Engineer: The target is small ribosomal subunit protein uS17, from bacteria: MERTNNRKVLTGRVVSDKMDKTIVVTVETKVKHKLYGKRVNYSKKYKTHDENNTAKIGDVVRIQETRPLSKDKRFRLVEVVEKAVII

The starting nanobody, numbered sequentially along its chain, is: QVQLQESGGGLVQPGGSLTLSCAASGYSYIPVQEGWFRQAPGKENEGVAAIYVSDGSTTYADSVKGRFTISRDNAKDTVYLRMNSLKPEDTAIYYCASLVLPRRTYRLDTYWGQGTQVTVSS

The two are predicted to dock like this:
């Protein structure tokens, strides 16, 4: 059964690339705190499948929800949006 | 704050060699990529070489491939640029730069050194 309409797409920064075919991506959101009215940063880390080891730490990437690949890996790398390059 | 200090510049004859070093210090940071840039008088800033800290992979400008080698001593937080077969056109102020991921913000920041002069002249 295919779940095309409900697959989440998130954009975040790679904060770990040490595992084979797996990156950790931090997705940061800013939410308004109801009581204080100020923006509060919220971030969540997503263990993400990177079949070809394409992404490196520091890259901005787009990731998409998939069927569970392991207990805590439910996303795959879609593309590298911005490379973390200095030159 | 990250502080970068270059050293090893100087005057050298064509065909000679120099090794530049760039020592990093400061508060908590995760270095992602480090590299060297150069600027000759009247010219634009040019990327020379870069190294990914996590896996050691390197990138070089075409003008320096085969002559320059970038390396990093991770224990000392120091990046090196070994420059061989130097030419007059390599004359420039050389700057090191560090692309870092601060522990708390996860936004990339770039820090620059003050520069070290390399002059290749007979």
């Amino acid at each position: 059964m295919e779940r095309t309409n409900n697959r989440k797409v998130l954009t975040g920064r790679v904060v770990s690339d040490k595992m084979d075919k797996t990156i950790v991506v931090t997705v940061e959101t800013k939410v308004k705190h109801k009581l204080y009215g100020k923006r509060v940063n919220y971030s969540k880390k997503y263990k993400t499948h990177d079949e070809n080891n394409t992404a490196k730490i520091g890259d901005v990437v787009r990731i998409q929800e998939t069927r569970p690949l392991s207990k805590d890996k439910r996303f795959r790398l879609v593309e590298v949006v911005e490379k973390a390059v200095i030159i | 704050q990250v502080q970068l200090q270059e050293s090893g510049g100087g005057l050298v004859q064509p065909g000679g060699s120099l090794t530049l070093s760039c020592a990093a210090s400061g508060y908590s940071y995760i270095p992602v990529q480090e590299g060297w840039f150069r600027q000759a008088p009247g010219k634009e800033n040019e990327g020379v070489a870069a190294i990914y800290v996590s896996d050691g992979s390197t990138t070089y400008a075409d003008s320096v491939k085969g002559r320059f080698t970038i390396s990093r001593d991770n224990a000392k937080d120091t990046v090196y640029l070994r420059m061989n077969s130097l030419k007059p056109e390599d004359t420039a102020i050389y700057y090191c730069a560090s692309l870092v991921l601060p522990r708390r913000t996860y936004r990339l920041d770039t820090y620059w050194g003050q520069g070290t002069q390399v002059t290749v002249s007979s």

All structures and binding effects here are computational predictions, not experimental measurements.

What does I30→N do in the nanobody's CDR1?

Analyst: It is predicted to leave binding about the same. I30 only grazes the target's I57, and the polar asparagine makes no lasting contact, so there seems little to lose. The starting design remains the current lead.

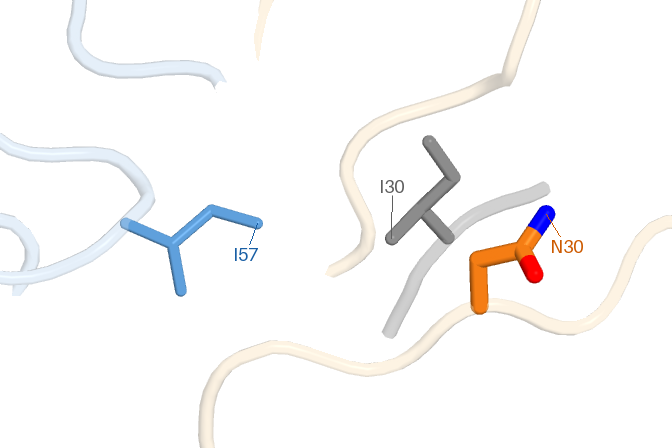
I30→N beside the target's I57, with the old side chain gray, the new one orange and target residues blue. Each close-up shows one of several predicted models, with close polar atoms joined by dashes; the text follows the consensus of the predictions, so the two can differ.

Engineer: What about S54→G in CDR2 with L99→N in CDR3?

Analyst: Predicted binding is essentially unchanged, so neither is kept. Glycine gives up the serine's faint contact with the target's D17 and I57. L99 rests against the target's A84, whereas asparagine only brushes A84 and I86. The binder's F37 and A50 also lose the target's I87, and its Y52 loses a hydrogen bond to the target's A84 backbone. The contacts don't explain why these losses cost so little.

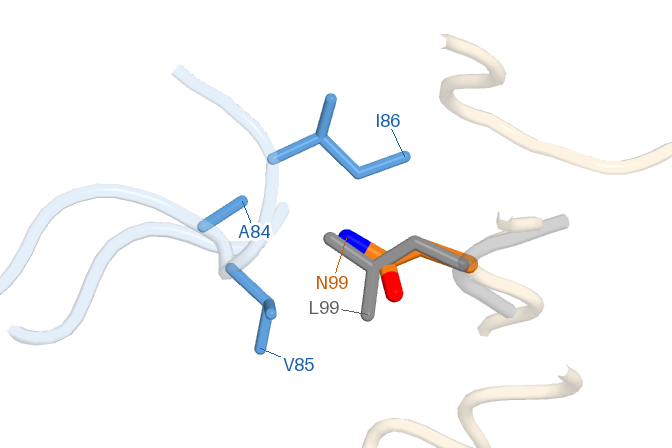
L99→N with the target's A84, V85 and I86.

Engineer: How do G35→W in CDR1 and D55→Y in CDR2 fare?

Analyst: Together they are predicted to impair binding, and the variant cannot be placed reliably on the target. G35 lies just within reach of the target's I86, where tryptophan may not fit. Tyrosine removes the negative charge behind D55's salt bridge to the target's K56. Either could be responsible.

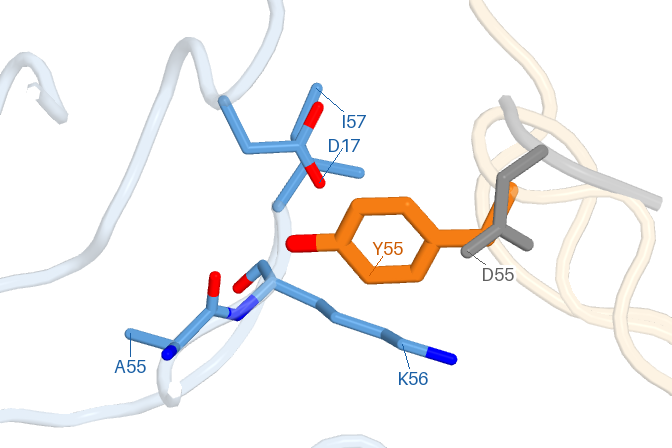
D55→Y, laid onto the earlier design's pose, near the target's D17, K56 and I57.

Engineer: And V32→D in CDR1 with S98→D in CDR3?

Analyst: This pair is predicted to impair binding, with no dependable binding geometry. V32 sits against the target's I57, and S98 lightly touches its I86. Carboxylates beside those hydrocarbon side chains would probably shed water without gaining a partner.

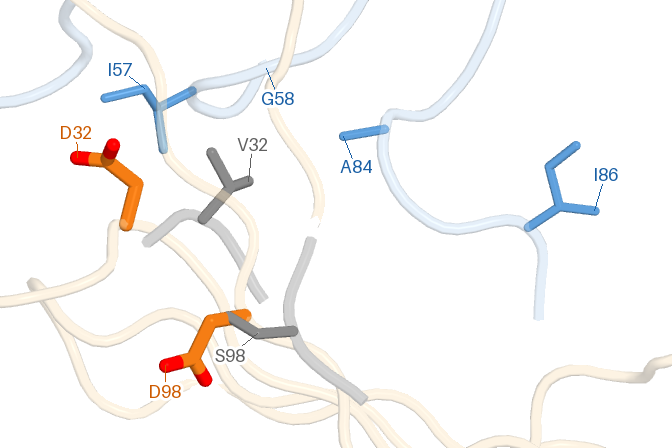
V32→D and S98→D near the target's I57, G58, A84 and I86.

Engineer: What happens with S54→L and S57→R, both in CDR2?

Analyst: They are predicted to impair binding, and the docking becomes uncertain. The binder's S54 skims the target's D17 and I57, where leucine might be crowded. Its S57 hydrogen-bonds to the target's K56, so arginine would bring a positive charge up to a lysine, plausibly repelling it.

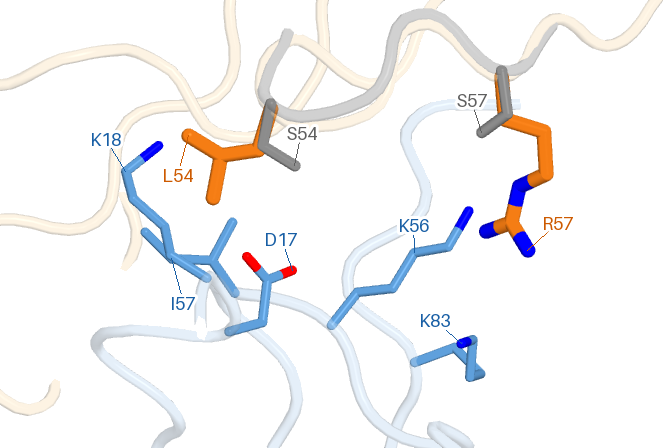
S54→L and S57→R, laid onto the earlier design's pose, near the target's D17, K56 and I57.

Engineer: What does T105→S do in CDR3?

Analyst: No real change in binding is predicted. Neither residue stays in contact with the target, so removing a methyl group probably matters little. The starting design is still the current lead.

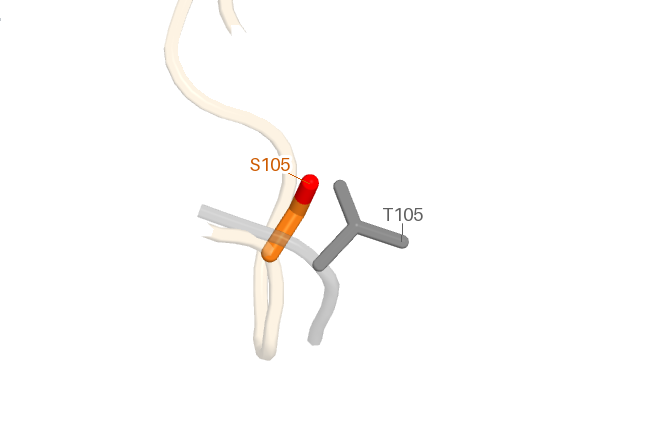
T105→S, with the old binder laid onto the new pose and no target residue close enough to draw.

Engineer: How about Y106→V with L108→F in the same loop?

Analyst: The combination is predicted to impair binding and gives no trustworthy complex. Y106 makes a backbone hydrogen bond to the target's R13, while L108 nestles against its R13, G58 and A84. Valine retains the backbone groups but could alter the loop's shape, and a rigid phenyl ring may not fit where leucine does.

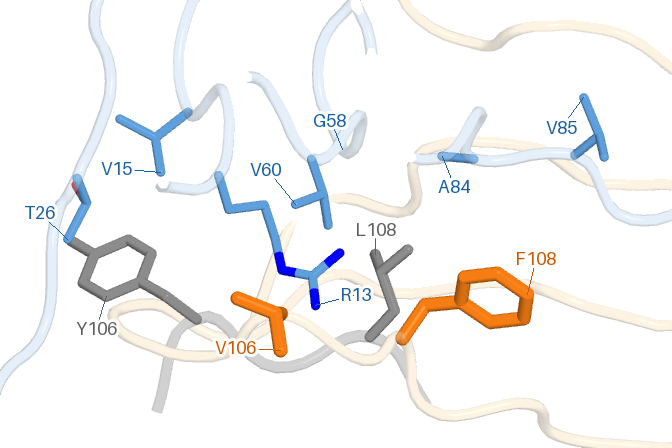
Y106→V and L108→F, laid onto the earlier design's pose, near the target's R13, V15, G58 and A84.

Engineer: What comes of A50→N in CDR2 with L108→Y?

Analyst: These are predicted to impair binding, leaving the nanobody's placement unresolved. A50 presents a methyl group to the target's I87, a surface less suited to a polar amide. A second aromatic residue at binder position 108 also suggests limited room there, though both came with another mutation.

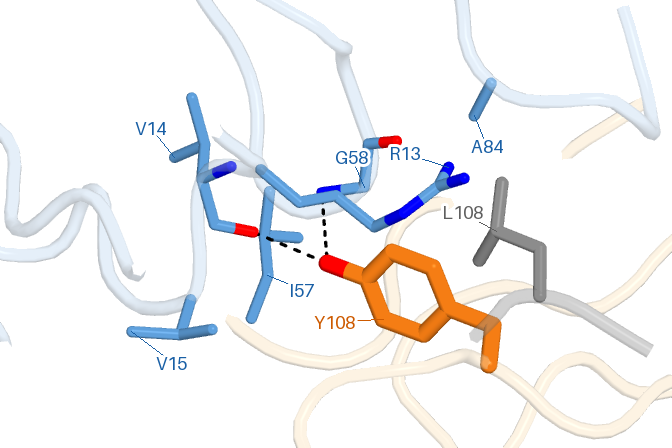
L108→Y near the target's R13, G58 and A84.

Engineer: And Y52→R in CDR2 with L99→M?

Analyst: They are predicted to improve binding, and this variant becomes the current lead. Arginine keeps the tyrosine's contact with the target's K56 but drops its hydrogen bond to the A84 backbone, which now bonds to the binder's Q33. Where leucine met only the target's A84, flexible methionine also reaches V85 and I86. That broader hydrophobic contact may outweigh the loss of binder S57's bond to target K56 and binder A97's contact with target I86, but the two mutations' contributions can't be separated.

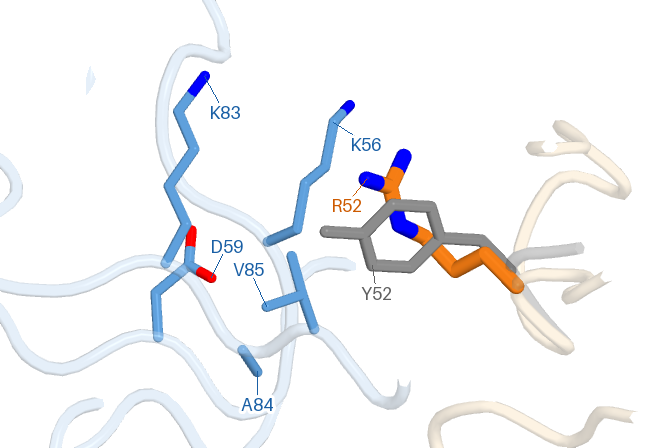
Y52→R near the target's K56, D59 and A84.

Engineer: On that design, what do L101→N and R107→K do in CDR3?

Analyst: They are predicted to impair binding severely, with no credible docked arrangement. L101 covers the target's V15 and I57, a hydrophobic patch that asparagine should suit poorly. R107 forms a salt bridge with the target's E28, and lysine keeps the charge but has a different reach and hydrogen-bonding geometry.

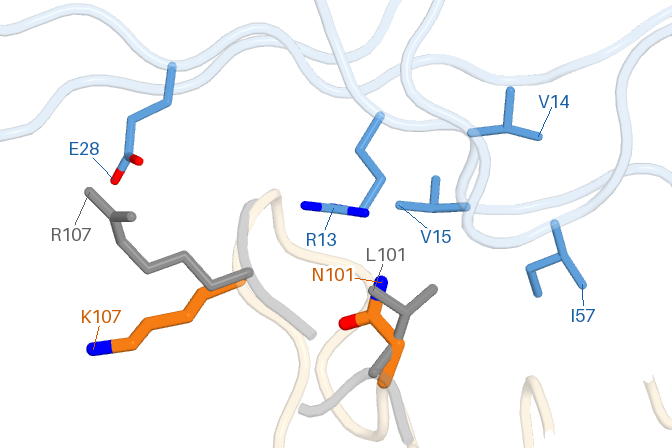
L101→N and R107→K near the target's V15, E28 and I57.

Engineer: What about G35→W with S98→I?

Analyst: This is predicted to impair binding greatly, and no clear binding mode emerges. Both original residues are small and lie at the edge of the target's I86. The replacements are hydrophobic, so the likelier problem is bulk, either against the target or within the nanobody.

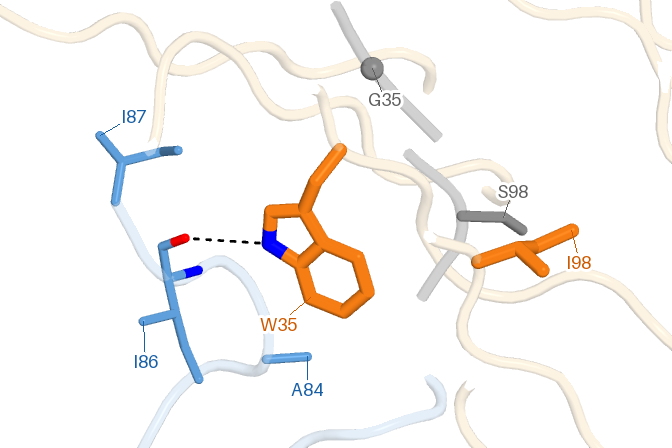
G35→W and S98→I near the target's A84, I86 and I87.

Engineer: How do A50→D and T59→L fare in CDR2?

Analyst: They are predicted to impair binding, despite some added contacts. Both positions still touch the target's I87, and the aspartate also meets I86 and hydrogen-bonds to its backbone. The binder's I30 settles against target I57, and its R52 pairs with target D59. However, the binder's Q33 loses its own bond to the I86 backbone, and burying a charge among isoleucines may cost more than the gains repay.

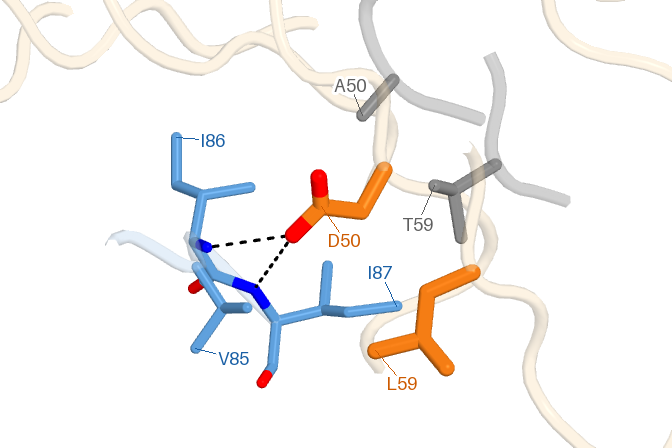
A50→D and T59→L beside the target's V85, I86 and I87.

Engineer: And G35→A with A50→L?

Analyst: This pair is predicted to impair binding. The new alanine at 35 makes firmer contact with the target's I86 than glycine did, but leucine at 50 loses I87 and only grazes I86. The binder's Q33 also stops resting against target I86, and its T59 leaves target I87. The extra bulk may be nudging the target's C-terminal tail out of place.

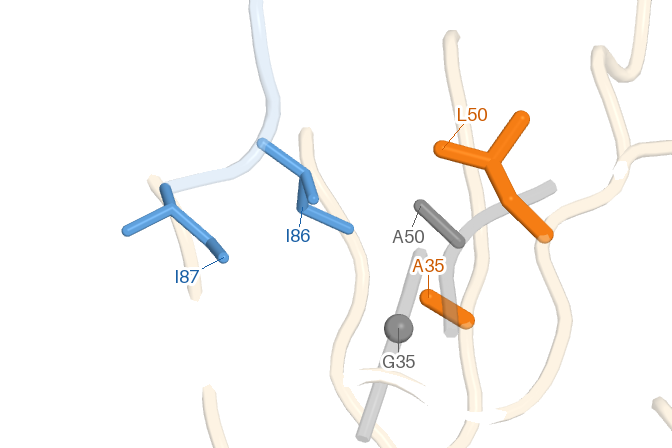
G35→A and A50→L beside the target's I86 and I87.

Engineer: What do L101→Q and L108→S do?

Analyst: They are predicted to impair binding sharply, and the modelled complex is unreliable. In the current lead, L101 lies against the target's V15 and I57, and L108 against its R13 and G58. Making both polar probably strips CDR3 of much of its hydrophobic grip.

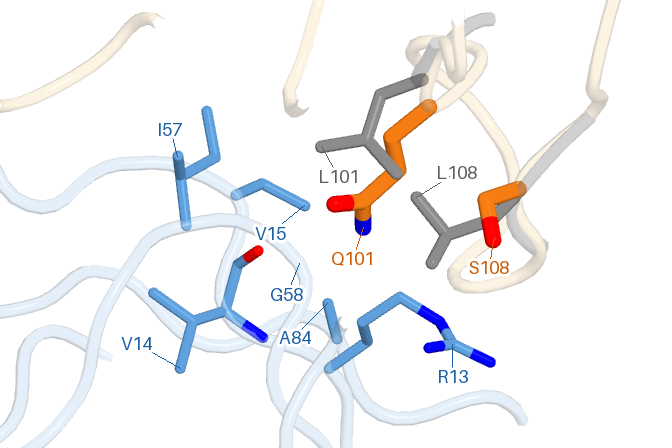
L101→Q and L108→S, laid onto the earlier design's pose, near the target's R13, V15, I57 and G58.

Engineer: What happens with P102→R in CDR3?

Analyst: It is predicted to improve binding and joins the current lead. Neither proline nor arginine has a persistent target contact. The gain appears at the binder's Y106, which now lies against the target's V15 and K45 and hydrogen-bonds to K45. Removing proline's backbone constraint may let the loop settle closer, though the added charge could also matter.

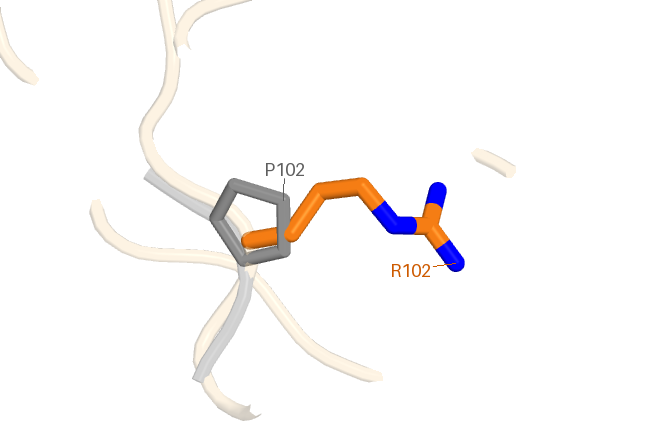
P102→R, with no target residue close enough to draw.

Engineer: From there, how about M99→I with L108→Y?

Analyst: They are predicted to impair binding heavily, with no convincing placement on the target. M99 spans the target's A84, V85 and I86, and isoleucine, branched next to the backbone, may fit there poorly. L108 leans on the target's R13, and a ring in its place again accompanies a setback.

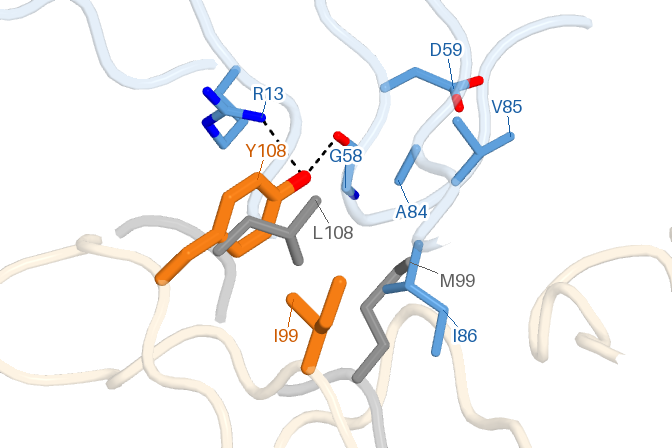
M99→I and L108→Y near the target's R13, A84, V85 and I86.

Engineer: And M99→L with Y106→F?

Analyst: Binding is predicted to stay about level, so the current lead stands. Leucine now reaches the same target residues as methionine, which cautions against crediting methionine for the earlier gain. Phenylalanine keeps the target's V15 and K45, but loses T26 and the hydrogen bonds to K45 and R13. The binder's Q33 also loses its bond to the target's A84 backbone. The tyrosine hydroxyl therefore looks dispensable.

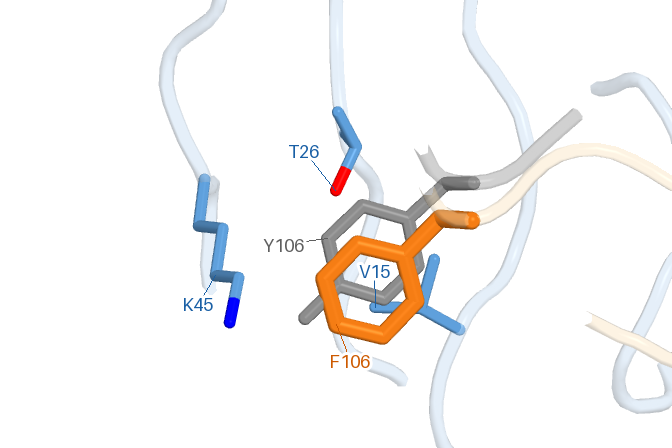
Y106→F beside the target's V15, T26 and K45.

Engineer: What do Q33→T in CDR1 and Y106→W do?

Analyst: They are predicted to improve binding, and both enter the current lead. Tryptophan gives up the hydrogen bond to the target's K45 but retains the backbone bond to R13 and lays a broader ring over V15, T26 and K45. Threonine keeps the bond to the target's A84 backbone and contact with I86, while losing the I86 backbone bond and contact with V85. The binder's M99 loses V85 too.

In exchange, the binder's A50 reaches target I86, and its R52 gains a hydrogen bond to the target's I57 backbone and a salt bridge with D59. The shorter residue at 33 may let CDR2 move in, though neither mutation is isolated.

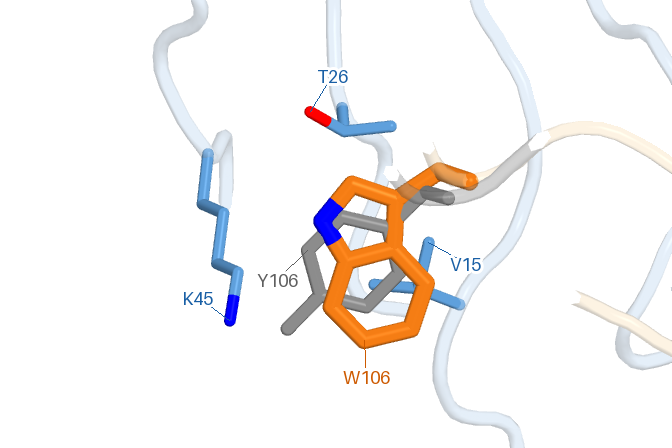
Y106→W beside the target's V15, T26 and K45.

Engineer: What about I30→L with T33→Q?

Analyst: They are predicted to impair binding, so neither is kept. I30 by now sits firmly against the target's I57, which leucine only brushes. Glutamine recovers its former contacts, and the binder's M99 and L108 regain the target's V85 and G58, respectively. But binder A50 loses target I86, and binder R52 loses its links to target I57 and D59. This reversal supports the idea that threonine helps seat CDR2, although I30→L may share the blame.

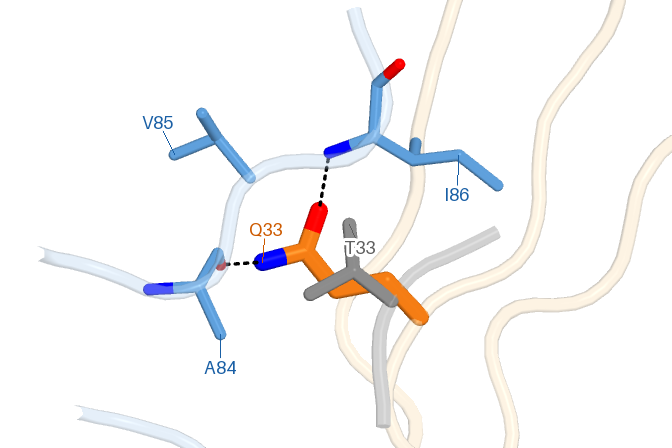
T33→Q beside the target's A84, V85 and I86.

Engineer: Which design is best overall?

Analyst: The one carrying Q33→T, Y52→R, L99→M, P102→R and Y106→W. It is predicted to bind far better than the start, with moderate confidence in the modelled interface. Its sequence is: QVQLQESGGGLVQPGGSLTLSCAASGYSYIPVTEGWFRQAPGKENEGVAAIRVSDGSTTYADSVKGRFTISRDNAKDTVYLRMNSLKPEDTAIYYCASMVLRRRTWRLDTYWGQGTQVTVSS

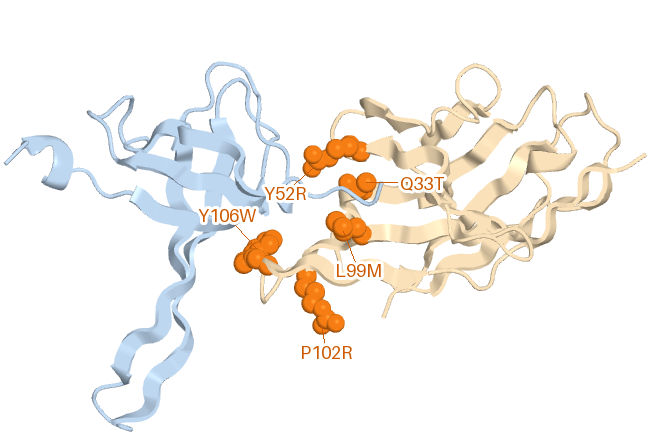
The final complex, with the target pale blue, the binder pale orange and side chains that differ from the start as orange spheres.

Engineer: What does this target want from a binder?

Analyst: The predictions favor a close, largely hydrophobic fit around the target's A84, I86 and I87. The binder supplies it through F37, T59, a small A50, methionine or leucine at 99, and T33, which also bonds to the target's backbone. They favor aliphatic cover for the target's V15 and I57 from binder L101, helped at I57 by I30. Binder position 106 suits an aromatic ring over the target's V15, T26 and K45, with leucine at 108 against target R13 and arginine over proline at 102.

Polar contacts complete the modelled interface: binder R52 pairs with target D59, binder R107 with target E28, and binder S54 with target D17, while binder D55 stays beside target K56.

Among binder mutations, the predictions disfavor added bulk at 35, 50 and 98, polar residues at 101, rings or serine at 108, and acids facing the target's isoleucines. Those warnings all come from paired mutations, so the blame on any single position is an inference.